The target is D-dopachrome decarboxylase from octopus.

Target sequence: MPICLLRTSLPRTGIPKAFEKHLSHKIAELLGKPIEKMSVIVHSDLAFCRAGSYDPAAFLEIRAIDVITASTTPKYTQVMVDYLSHNLSLPKERVYLQYVPLDKTHVGSGAP

Starting nanobody, numbered sequentially along the chain: QVQLQESGGGLVQPGGSLRLSCAASGSIEIFPKIGWYRQDPGKGRELVALILDRTTRIYAGSVKGRFTISRDNAKNTVYLEMSSLKPEDTAVYYCNAKDLDGEVPILEFWGQGTQVTVSS

Modelled complex:
């Protein structure tokens, strides 16, 4: 069950409408996970200081079972930096990724 | 449907200055994001400078302090003032406008591009 958190200083008006849905599809494709298992949350309008700068930035945290390894995350980062930089209109150096591998015994759902 | 036309590119020596213009066929005030990308040979297009919501200016780190983006709504034109030009600024520069009111994929418009070459 991937859980993805996009945090940004961009105002909501600077983020495409329904971006949560389209970001969900992008990450599902990237990770090879079913769309039905995706959760995406977008937090905009945040006070965000990175590298000593308040210039606009975005931080995407991806939490997932089984697909986060040293061999996979460099490619995920390449894809997602390009995607977010384009769709959010941010310089690539202001887009950051973090990956959190989940243990399947630490996640739960009301679905079968 | 909006058409974007760039002009003002050319050959300039290092340390020189250029002004790029992007003339739109309609009002630019309706676009929440409008600005400039550039493309190095063999790479994708990368953000150079952008105006967000009429007031916020976003610059790539490599051009901050040297480039200034501005707009003239009455002329439906966006400008990029480039100074202290370096050989690494050599690229095709594209004007881009994005409409964020629709659903993804984002509706966006590109110009045809204008070449900037910085060479001694």
């Amino acid at each position: 069950m991937p859980i993805c958190l996009l945090r940004t200083s961009l105002p909501r008006t600077g983020i495409p409408k329904a971006f949560e849905k389209h970001l969900s599809h992008k990450i599902a494709e990237l990770l090879g996970k079913p769309i039905e298992k995706m959760s995406v949350i977008v937090h905009s309008d945040l006070a965000f200081c990175r590298a000593g700068s308040y210039d606009p930035a975005a931080f995407l945290e991806i939490r997932a079972i089984d697909v986060i390894t040293a061999s996979t995350t460099p490619k995920y980062t390449q894809v997602m930096v390009d995607y977010l930089s384009h769709n959010l209109s941010l310089p690539k150096e202001r887009v950051y990724l973090q990956y959190v591998p989940l243990d399947k015994t630490h996640v739960g759902s009301g679905a079968p | 449907q909006v058409q974007l036309q760039e002009s003002g590119g050319g050959l300039v020596q290092p340390g020189g200055s250029l002004r790029l213009s992007c003339a739109a066929s309609g009002s630019i005030e309706i676009f929440p994001k409008i600005g400039w990308y550039r493309q190095d040979p063999g790479k994708g297009r990368e953000l150079v400078a952008l105006i967000l919501d009429r007031t916020t200016r976003i610059y790539a780190g490599s051009v901050k302090g040297r480039f200034t983006i501005s707009r003239d709504n009455a002329k439906n034109t966006v400008y990029l003032e480039m100074s202290s030009l370096k050989p690494e600024d050599t690229a095709v520069y594209y004007c881009n406008a994005k409409d964020l009111d629709g659903e993804v994929p984002i509706l966006e418009f590109w110009g045809q591009g204008t070449q900037v070459t910085v060479s001694s």

All structures and effects on binding described here are computed estimates, not measurements.

The first candidate, Tyr59His + Leu100Ile, is a poorer predicted binder than the starting design, which remains the baseline. There, CDR3 residue Leu100 rests against the target's Gly14 and Pro16, while Tyr59 in CDR2 only grazes its Pro91. Isoleucine branches closer to the backbone and may fit differently, but the new complex is too uncertain to check.

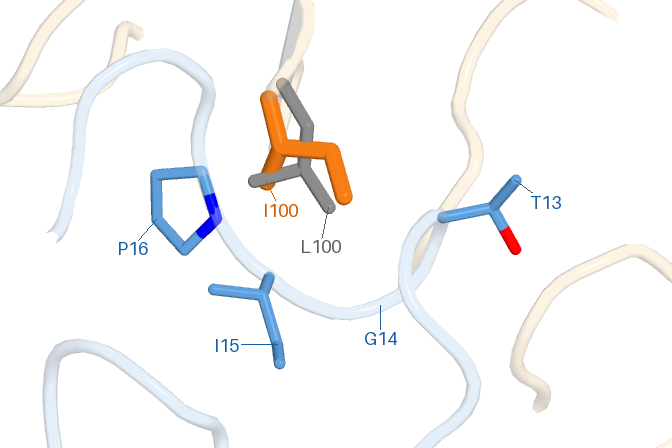
Leu100Ile near Gly14 and Pro16, with the old side chain gray, the new one orange and target residues blue. The close-ups each come from a single predicted structure, whose polar contacts are dashed; the description keeps to bonds found in a majority of the models.

Lys98Tyr + Ile106Phe is expected to be a much weaker binder. In the baseline CDR3, Ile106 lies against the target's Pro16 and Asn87, and Lys98 brushes its His86 and Ser89. Two aromatic rings could crowd this patch, though no reliable arrangement emerges to confirm it.

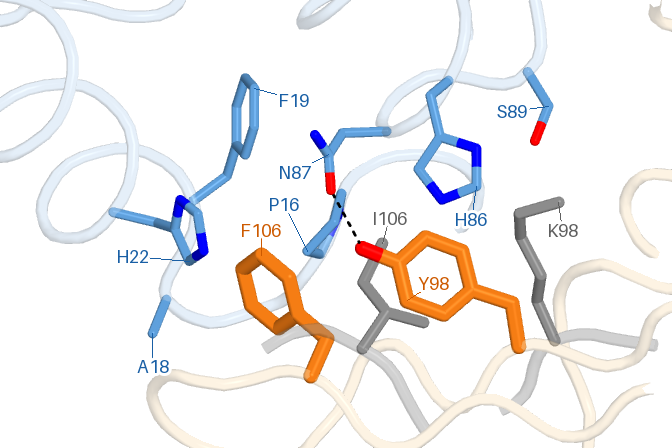
Ile106Phe and Lys98Tyr near the target's Pro16, His86, Asn87 and Ser89.

Leu52Val + Gly102Arg is predicted to be tolerated, without displacing the baseline. The shorter valine in CDR2 still meets the target's Pro11, and arginine, like glycine, hardly reaches its Lys17. Gains elsewhere, including a salt bridge from binder Glu103 to target Lys21, may offset losses such as the hydrogen bond from binder Glu108 to target His86.

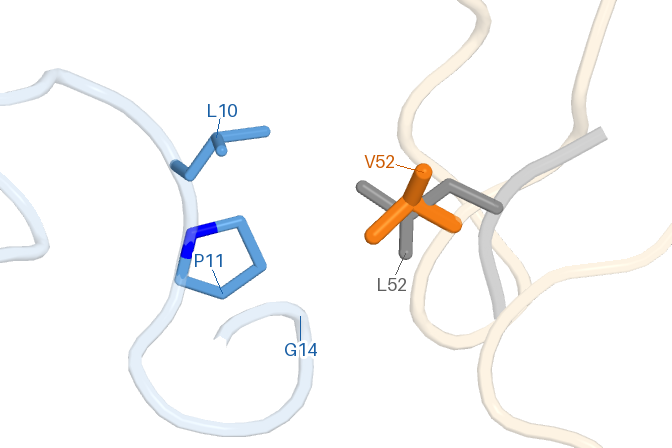
Leu52Val beside the target's Leu10, Pro11 and Gly14.

With Asp101Thr + Pro105Val, the nanobody becomes a poorer predicted binder. The original CDR3 residues only skim the target, Asp101 at Lys17 and Pro105 at His22, and the candidate cannot be placed reliably. Such light contacts explain little, although removing a charge and a rigid proline could alter the loop's shape.

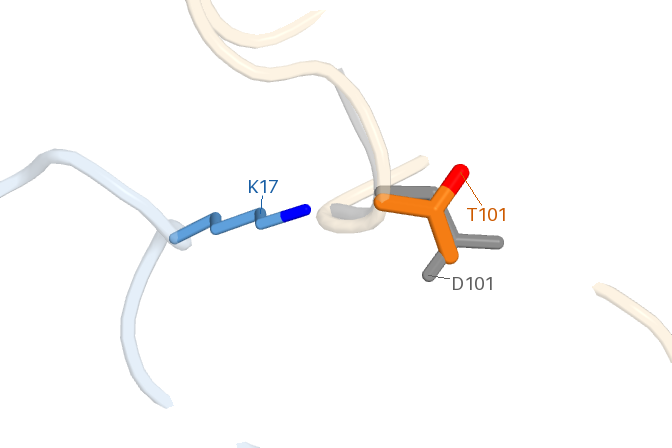
Asp101Thr beside the target's Lys17.

Asp53Glu + Glu108Leu is predicted to be severely damaging. Both original residues form hydrogen bonds with the target, Asp53 in CDR2 with Thr13 and Glu108 in CDR3 with His86. Glutamate lengthens the first side chain, and leucine strips the second of its polar group. Either could matter, and the binding geometry is left unresolved.

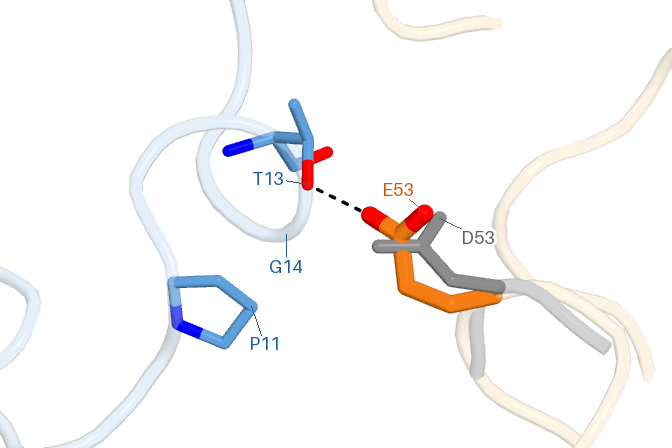
Asp53Glu near the target's Pro11, Thr13 and Gly14.

Tyr59Val + Gly102Met is expected to bind about as well as the baseline, which stays. Valine is as marginal to the target's Pro91 as tyrosine was. Methionine reaches its Pro16, Phe19 and His22, a plausible home for a flexible, nonpolar chain. However, binder Val104 no longer rests on His22, and binder Ile58 leaves target Pro56, so contact seems to be redistributed.

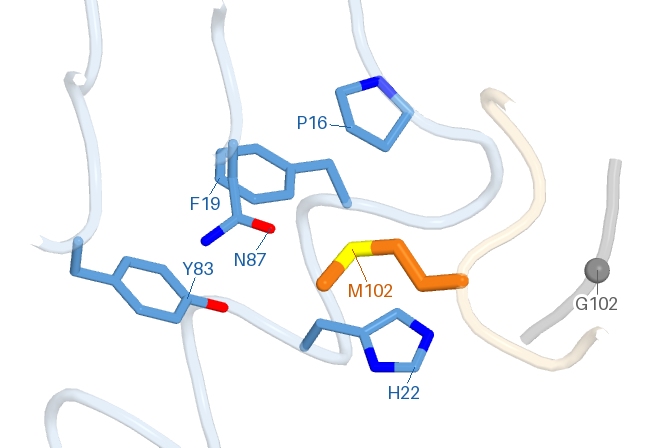
Gly102Met near the target's Pro16, Phe19 and His22, with the old binder overlaid on the new pose.

Lys98Asn + Glu108Ser gives a far poorer predicted binder, with no dependable placement on the target. Both CDR3 side chains become shorter and uncharged near the target's His86, which Lys98 grazed and Glu108 hydrogen-bonded. Each position has now featured in two large setbacks, suggesting that reach or charge matters here, though neither has been changed alone.

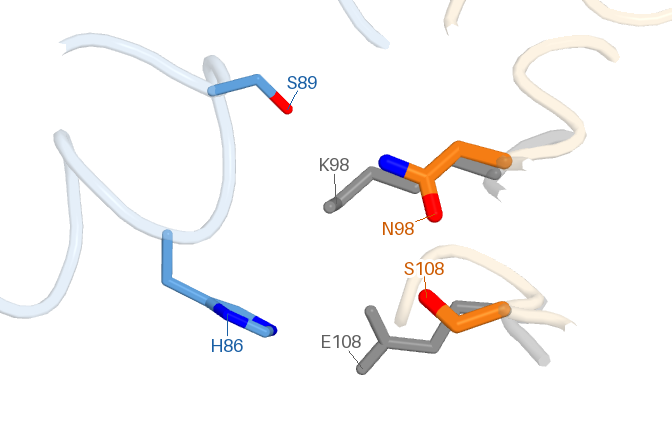
Lys98Asn and Glu108Ser near the target's His86 and Ser89.

Tyr59Asn + Pro105Met is predicted to be damaging. The original residues make only glancing contact with the target's Pro91 and His22, respectively, and their replacements cannot be located with confidence. Since valine was tolerated at 59 and both candidates lacking Pro105 lose ground, the proline may help shape CDR3.

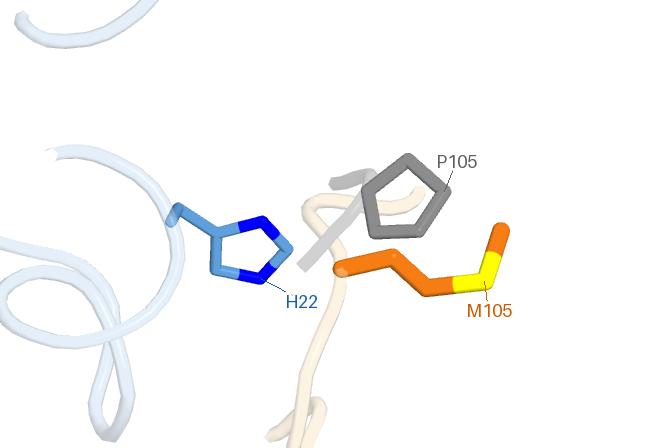
Pro105Met beside the target's His22.

Asp101Glu + Val104Lys is expected to be a much weaker binder. Baseline Val104 leans on the target's His22 and hydrogen-bonds to it through its own backbone, while Asp101 just skirts target Lys17. A long, positive lysine may sit badly near Lys17 and Lys21 of the target, but the modelled complex is too doubtful to show this.

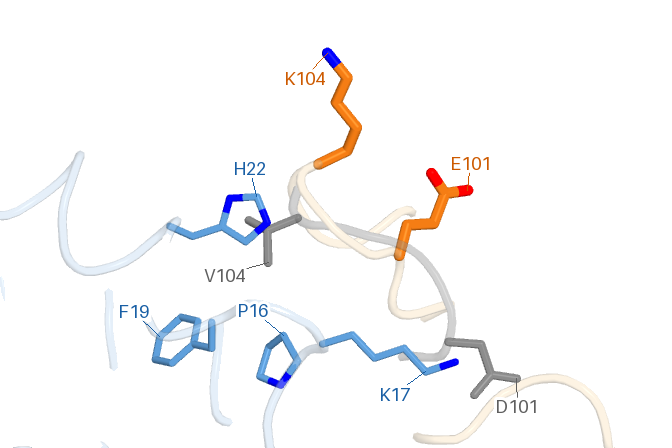
Val104Lys and Asp101Glu near the target's Pro16, Lys17, Phe19 and His22.

Gly102Tyr + Val104Thr is a poorer predicted binder. Threonine keeps valine's shape but brings a hydroxyl to the contact with target His22, and tyrosine adds a ring where glycine scarcely met target Lys17. Arginine and methionine were accepted at 102, so glycine itself seems dispensable. With no trustworthy structure, the cause stays open.

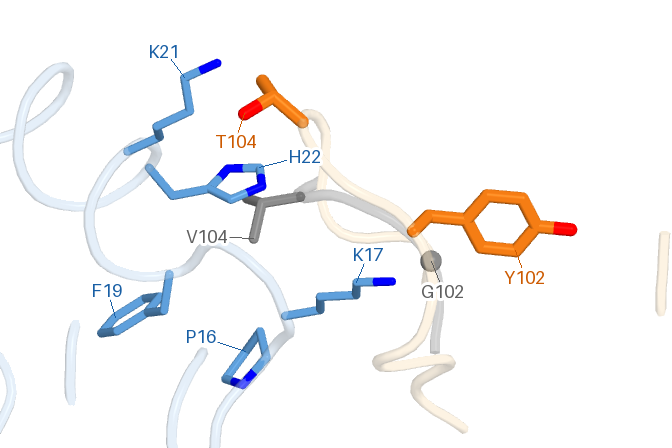
Val104Thr and Gly102Tyr near the target's Lys17, Phe19 and His22.

Ile58Leu + Val104Asn is predicted to be strongly damaging. Ile58 in CDR2 sits against the target's Pro56 and Pro91, whose rings suit a nonpolar partner. Leucine shifts its branch point, while asparagine makes the contact with target His22 polar. The candidate finds no convincing orientation, so the loss cannot be assigned to either change.

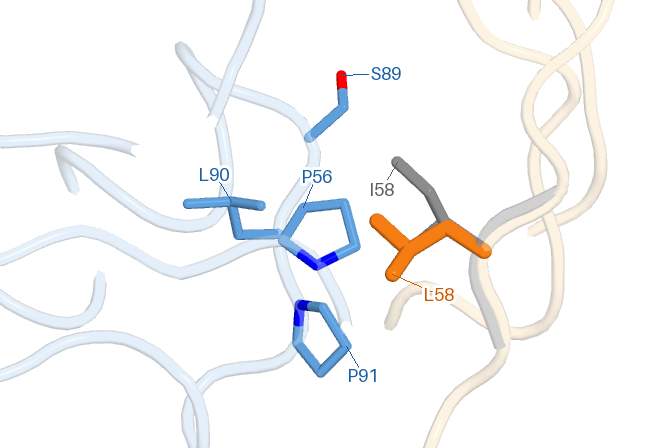
Ile58Leu near the target's Pro56, Leu90 and Pro91.

Thr56Leu + Leu100His is predicted to be advantageous and becomes the baseline. In CDR2, Thr56 had no consistent partner, whereas leucine lightly touches the target's Pro11 and Pro56. His100 keeps leucine's contact with target Pro16 but gives up that with Gly14. These small shifts do not clearly explain the gain, which belongs to the pair.

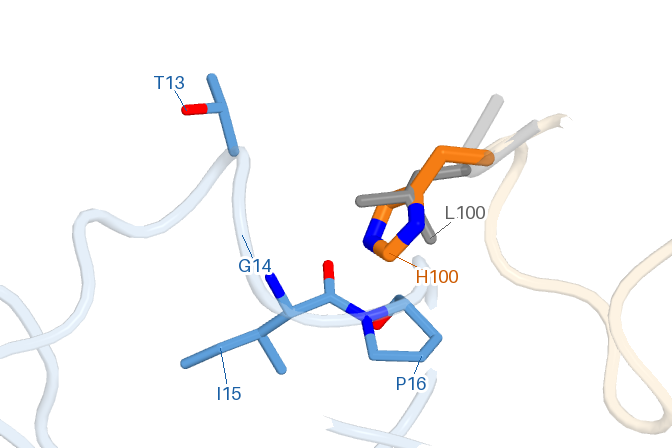
Leu100His near the target's Gly14, Ile15 and Pro16.

Lys33Ala + Ile106Leu is expected to be a much stronger binder, and both changes join the baseline. Lys33 in CDR1 had hydrogen-bonded to the target's Ser89 and the backbone of its Gly14 and Leu88, whereas alanine only brushes Ser89. Leu106 retains target Pro16 but not Asn87, and binder Lys98 settles against target His86.

Burying a charged lysine can cost more than its hydrogen bonds repay. Removing it may also make room for binder His100, which now hydrogen-bonds to target Ser89 and the backbone of Gly14 and Asn87. Both ideas are inferences, since Ile106Leu arrives at the same time.

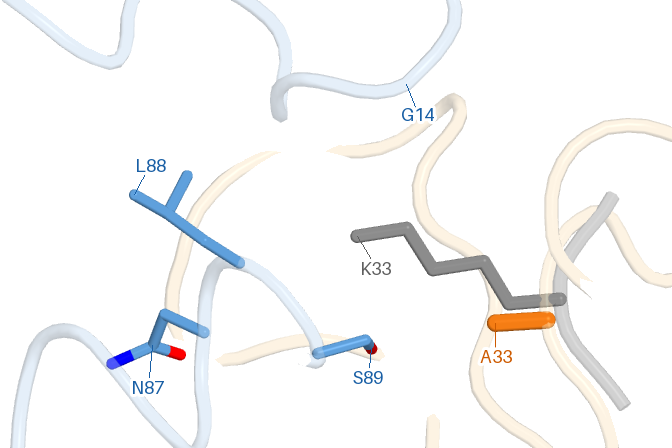
Lys33Ala near the target's Gly14, Asn87, Leu88 and Ser89.

Ile30Ser + Val104Glu leaves predicted binding about level, and the baseline stands. Position 30 in CDR1 has no lasting target contact either way. Val104 had nestled among the target's Pro16, Phe19, His22 and Asn87, while glutamate holds none of them. The contacts do not explain why this costs so little, but the valine appears dispensable in this baseline.

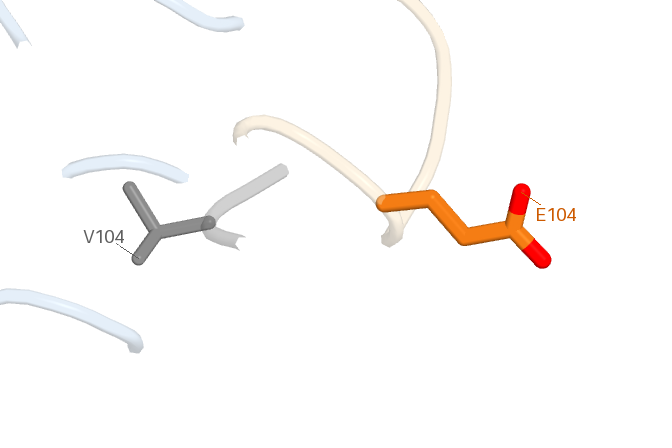
Val104Glu, with the old binder overlaid on the new pose and no target residue close enough to draw.

Leu50Phe + Leu56Met is predicted to be tolerated but is not adopted. In CDR2, phenylalanine covers the target's Ser89 as leucine did, and methionine turns faint contacts with its Pro11 and Pro56 into firmer ones. Binder Tyr37 gains a hydrogen bond to target His86, but Val104 and Leu106 in CDR3 loosen from target His22 and Pro16, perhaps cancelling the gains.

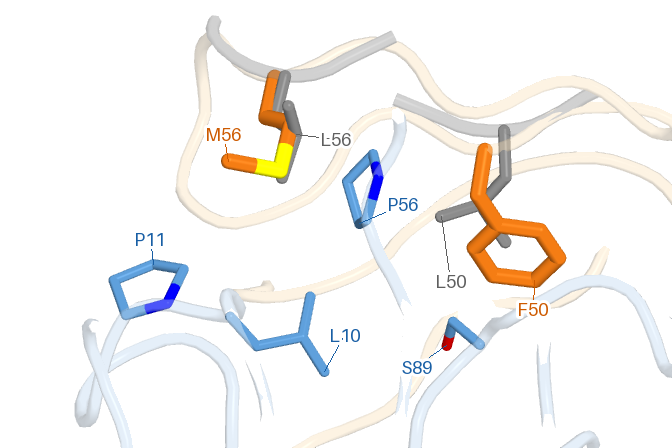
Leu56Met and Leu50Phe near the target's Pro11, Pro56 and Ser89.

His100Phe + Val104Leu is neither a better nor a poorer predicted binder, so the baseline holds. Phenylalanine cannot make histidine's side-chain hydrogen bonds. Instead it lies along the target's Gly14, Ile15 and Pro16 and forms a backbone hydrogen bond with its Lys17. Leu104 shifts to target His22 and His25. Nonpolar contact seems able to replace the polar network.

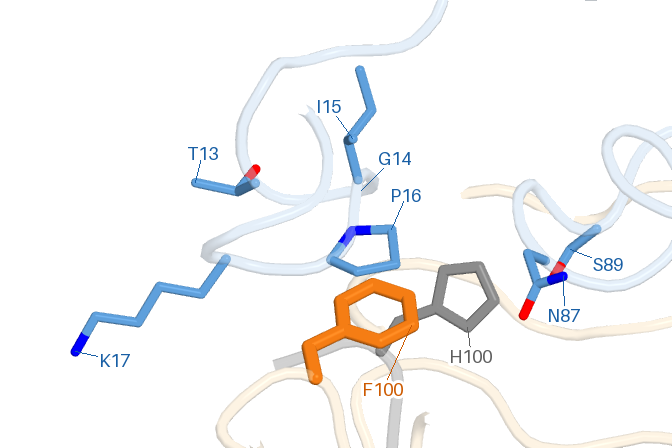
His100Phe near the target's Gly14, Ile15, Pro16 and Lys17.

His100Leu + Leu106Val is also predicted to be tolerated, leaving the baseline in place. The restored leucine meets the target's Gly14 and Pro16, with a backbone hydrogen bond to its Lys17, and the smaller Val106 still reaches Pro16. Histidine therefore looks optional here, and either aliphatic residue seems to serve at 106.

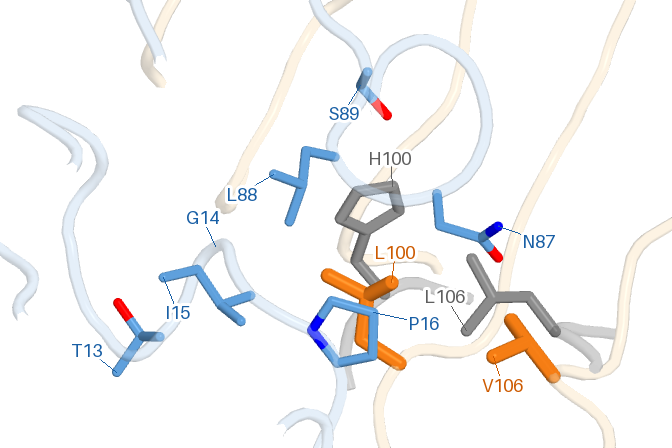
His100Leu and Leu106Val near the target's Gly14, Pro16 and Asn87.

Leu50Gly + Leu52Met is expected to be a weaker binder and is set aside. Glycine abandons Leu50's contact with the target's Ser89. Methionine keeps Leu52's contact with target Gly14 and extends to Leu10 and Ser89, yet the pair still loses ground. As phenylalanine was accepted at 50, the missing bulk there is a plausible cause.

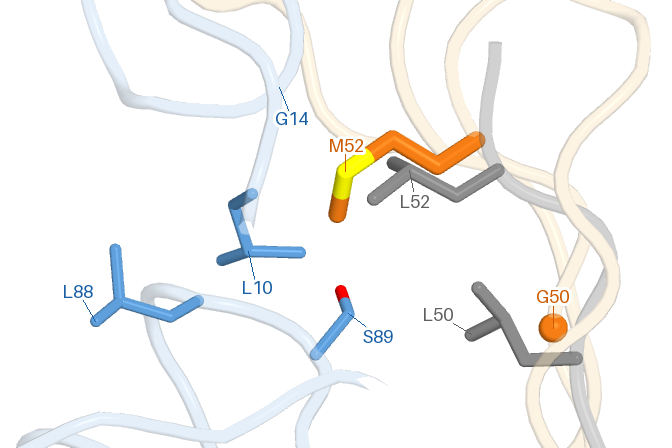
Leu52Met and Leu50Gly near the target's Leu10, Gly14 and Ser89.

The best design overall carries Lys33Ala + Thr56Leu + Leu100His + Ile106Leu. It is a far better predicted binder than the start, with an interface modelled at moderate confidence.

Final sequence: QVQLQESGGGLVQPGGSLRLSCAASGSIEIFPAIGWYRQDPGKGRELVALILDRTLRIYAGSVKGRFTISRDNAKNTVYLEMSSLKPEDTAVYYCNAKDHDGEVPLLEFWGQGTQVTVSS

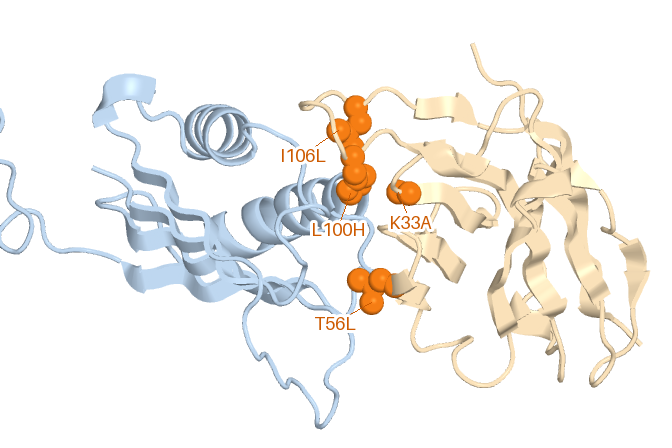
The final complex, with the target pale blue, the binder pale orange and side chains that differ from the start as orange spheres.

The predictions favor a binder that spans the target's Thr13 to His22 and His86 to Glu93 segments. Near target Gly14 and Ser89, they favor small alanine at binder position 33, together with leucine at 106 against target Pro16. Beside that proline, binder position 100 accepts histidine, phenylalanine or leucine, and valine can serve at 106. Nonpolar bulk suits position 50 over target Ser89, while 52 and 56 allow some variation among nonpolar side chains. Val104 fits against target His22 but is replaceable in the improved design.

The favored design also keeps binder Asp53 at target Thr13, Lys98 and Glu108 at target His86, and Ile58 at target Pro91. Its framework adds Leu47 against target Leu90 and Pro91, Trp110 against His86, a Gly61 backbone hydrogen bond to Glu93 and a Lys64 salt bridge to Asp55, none of them tested by a change.

The predictions argue against glycine at binder position 50, aromatic rings at 98 and 106 together, and replacing Asp53, Ile58, Lys98, Asp101, Pro105 or Glu108. Each warning rests on paired changes, so it marks a risk without isolating a cause.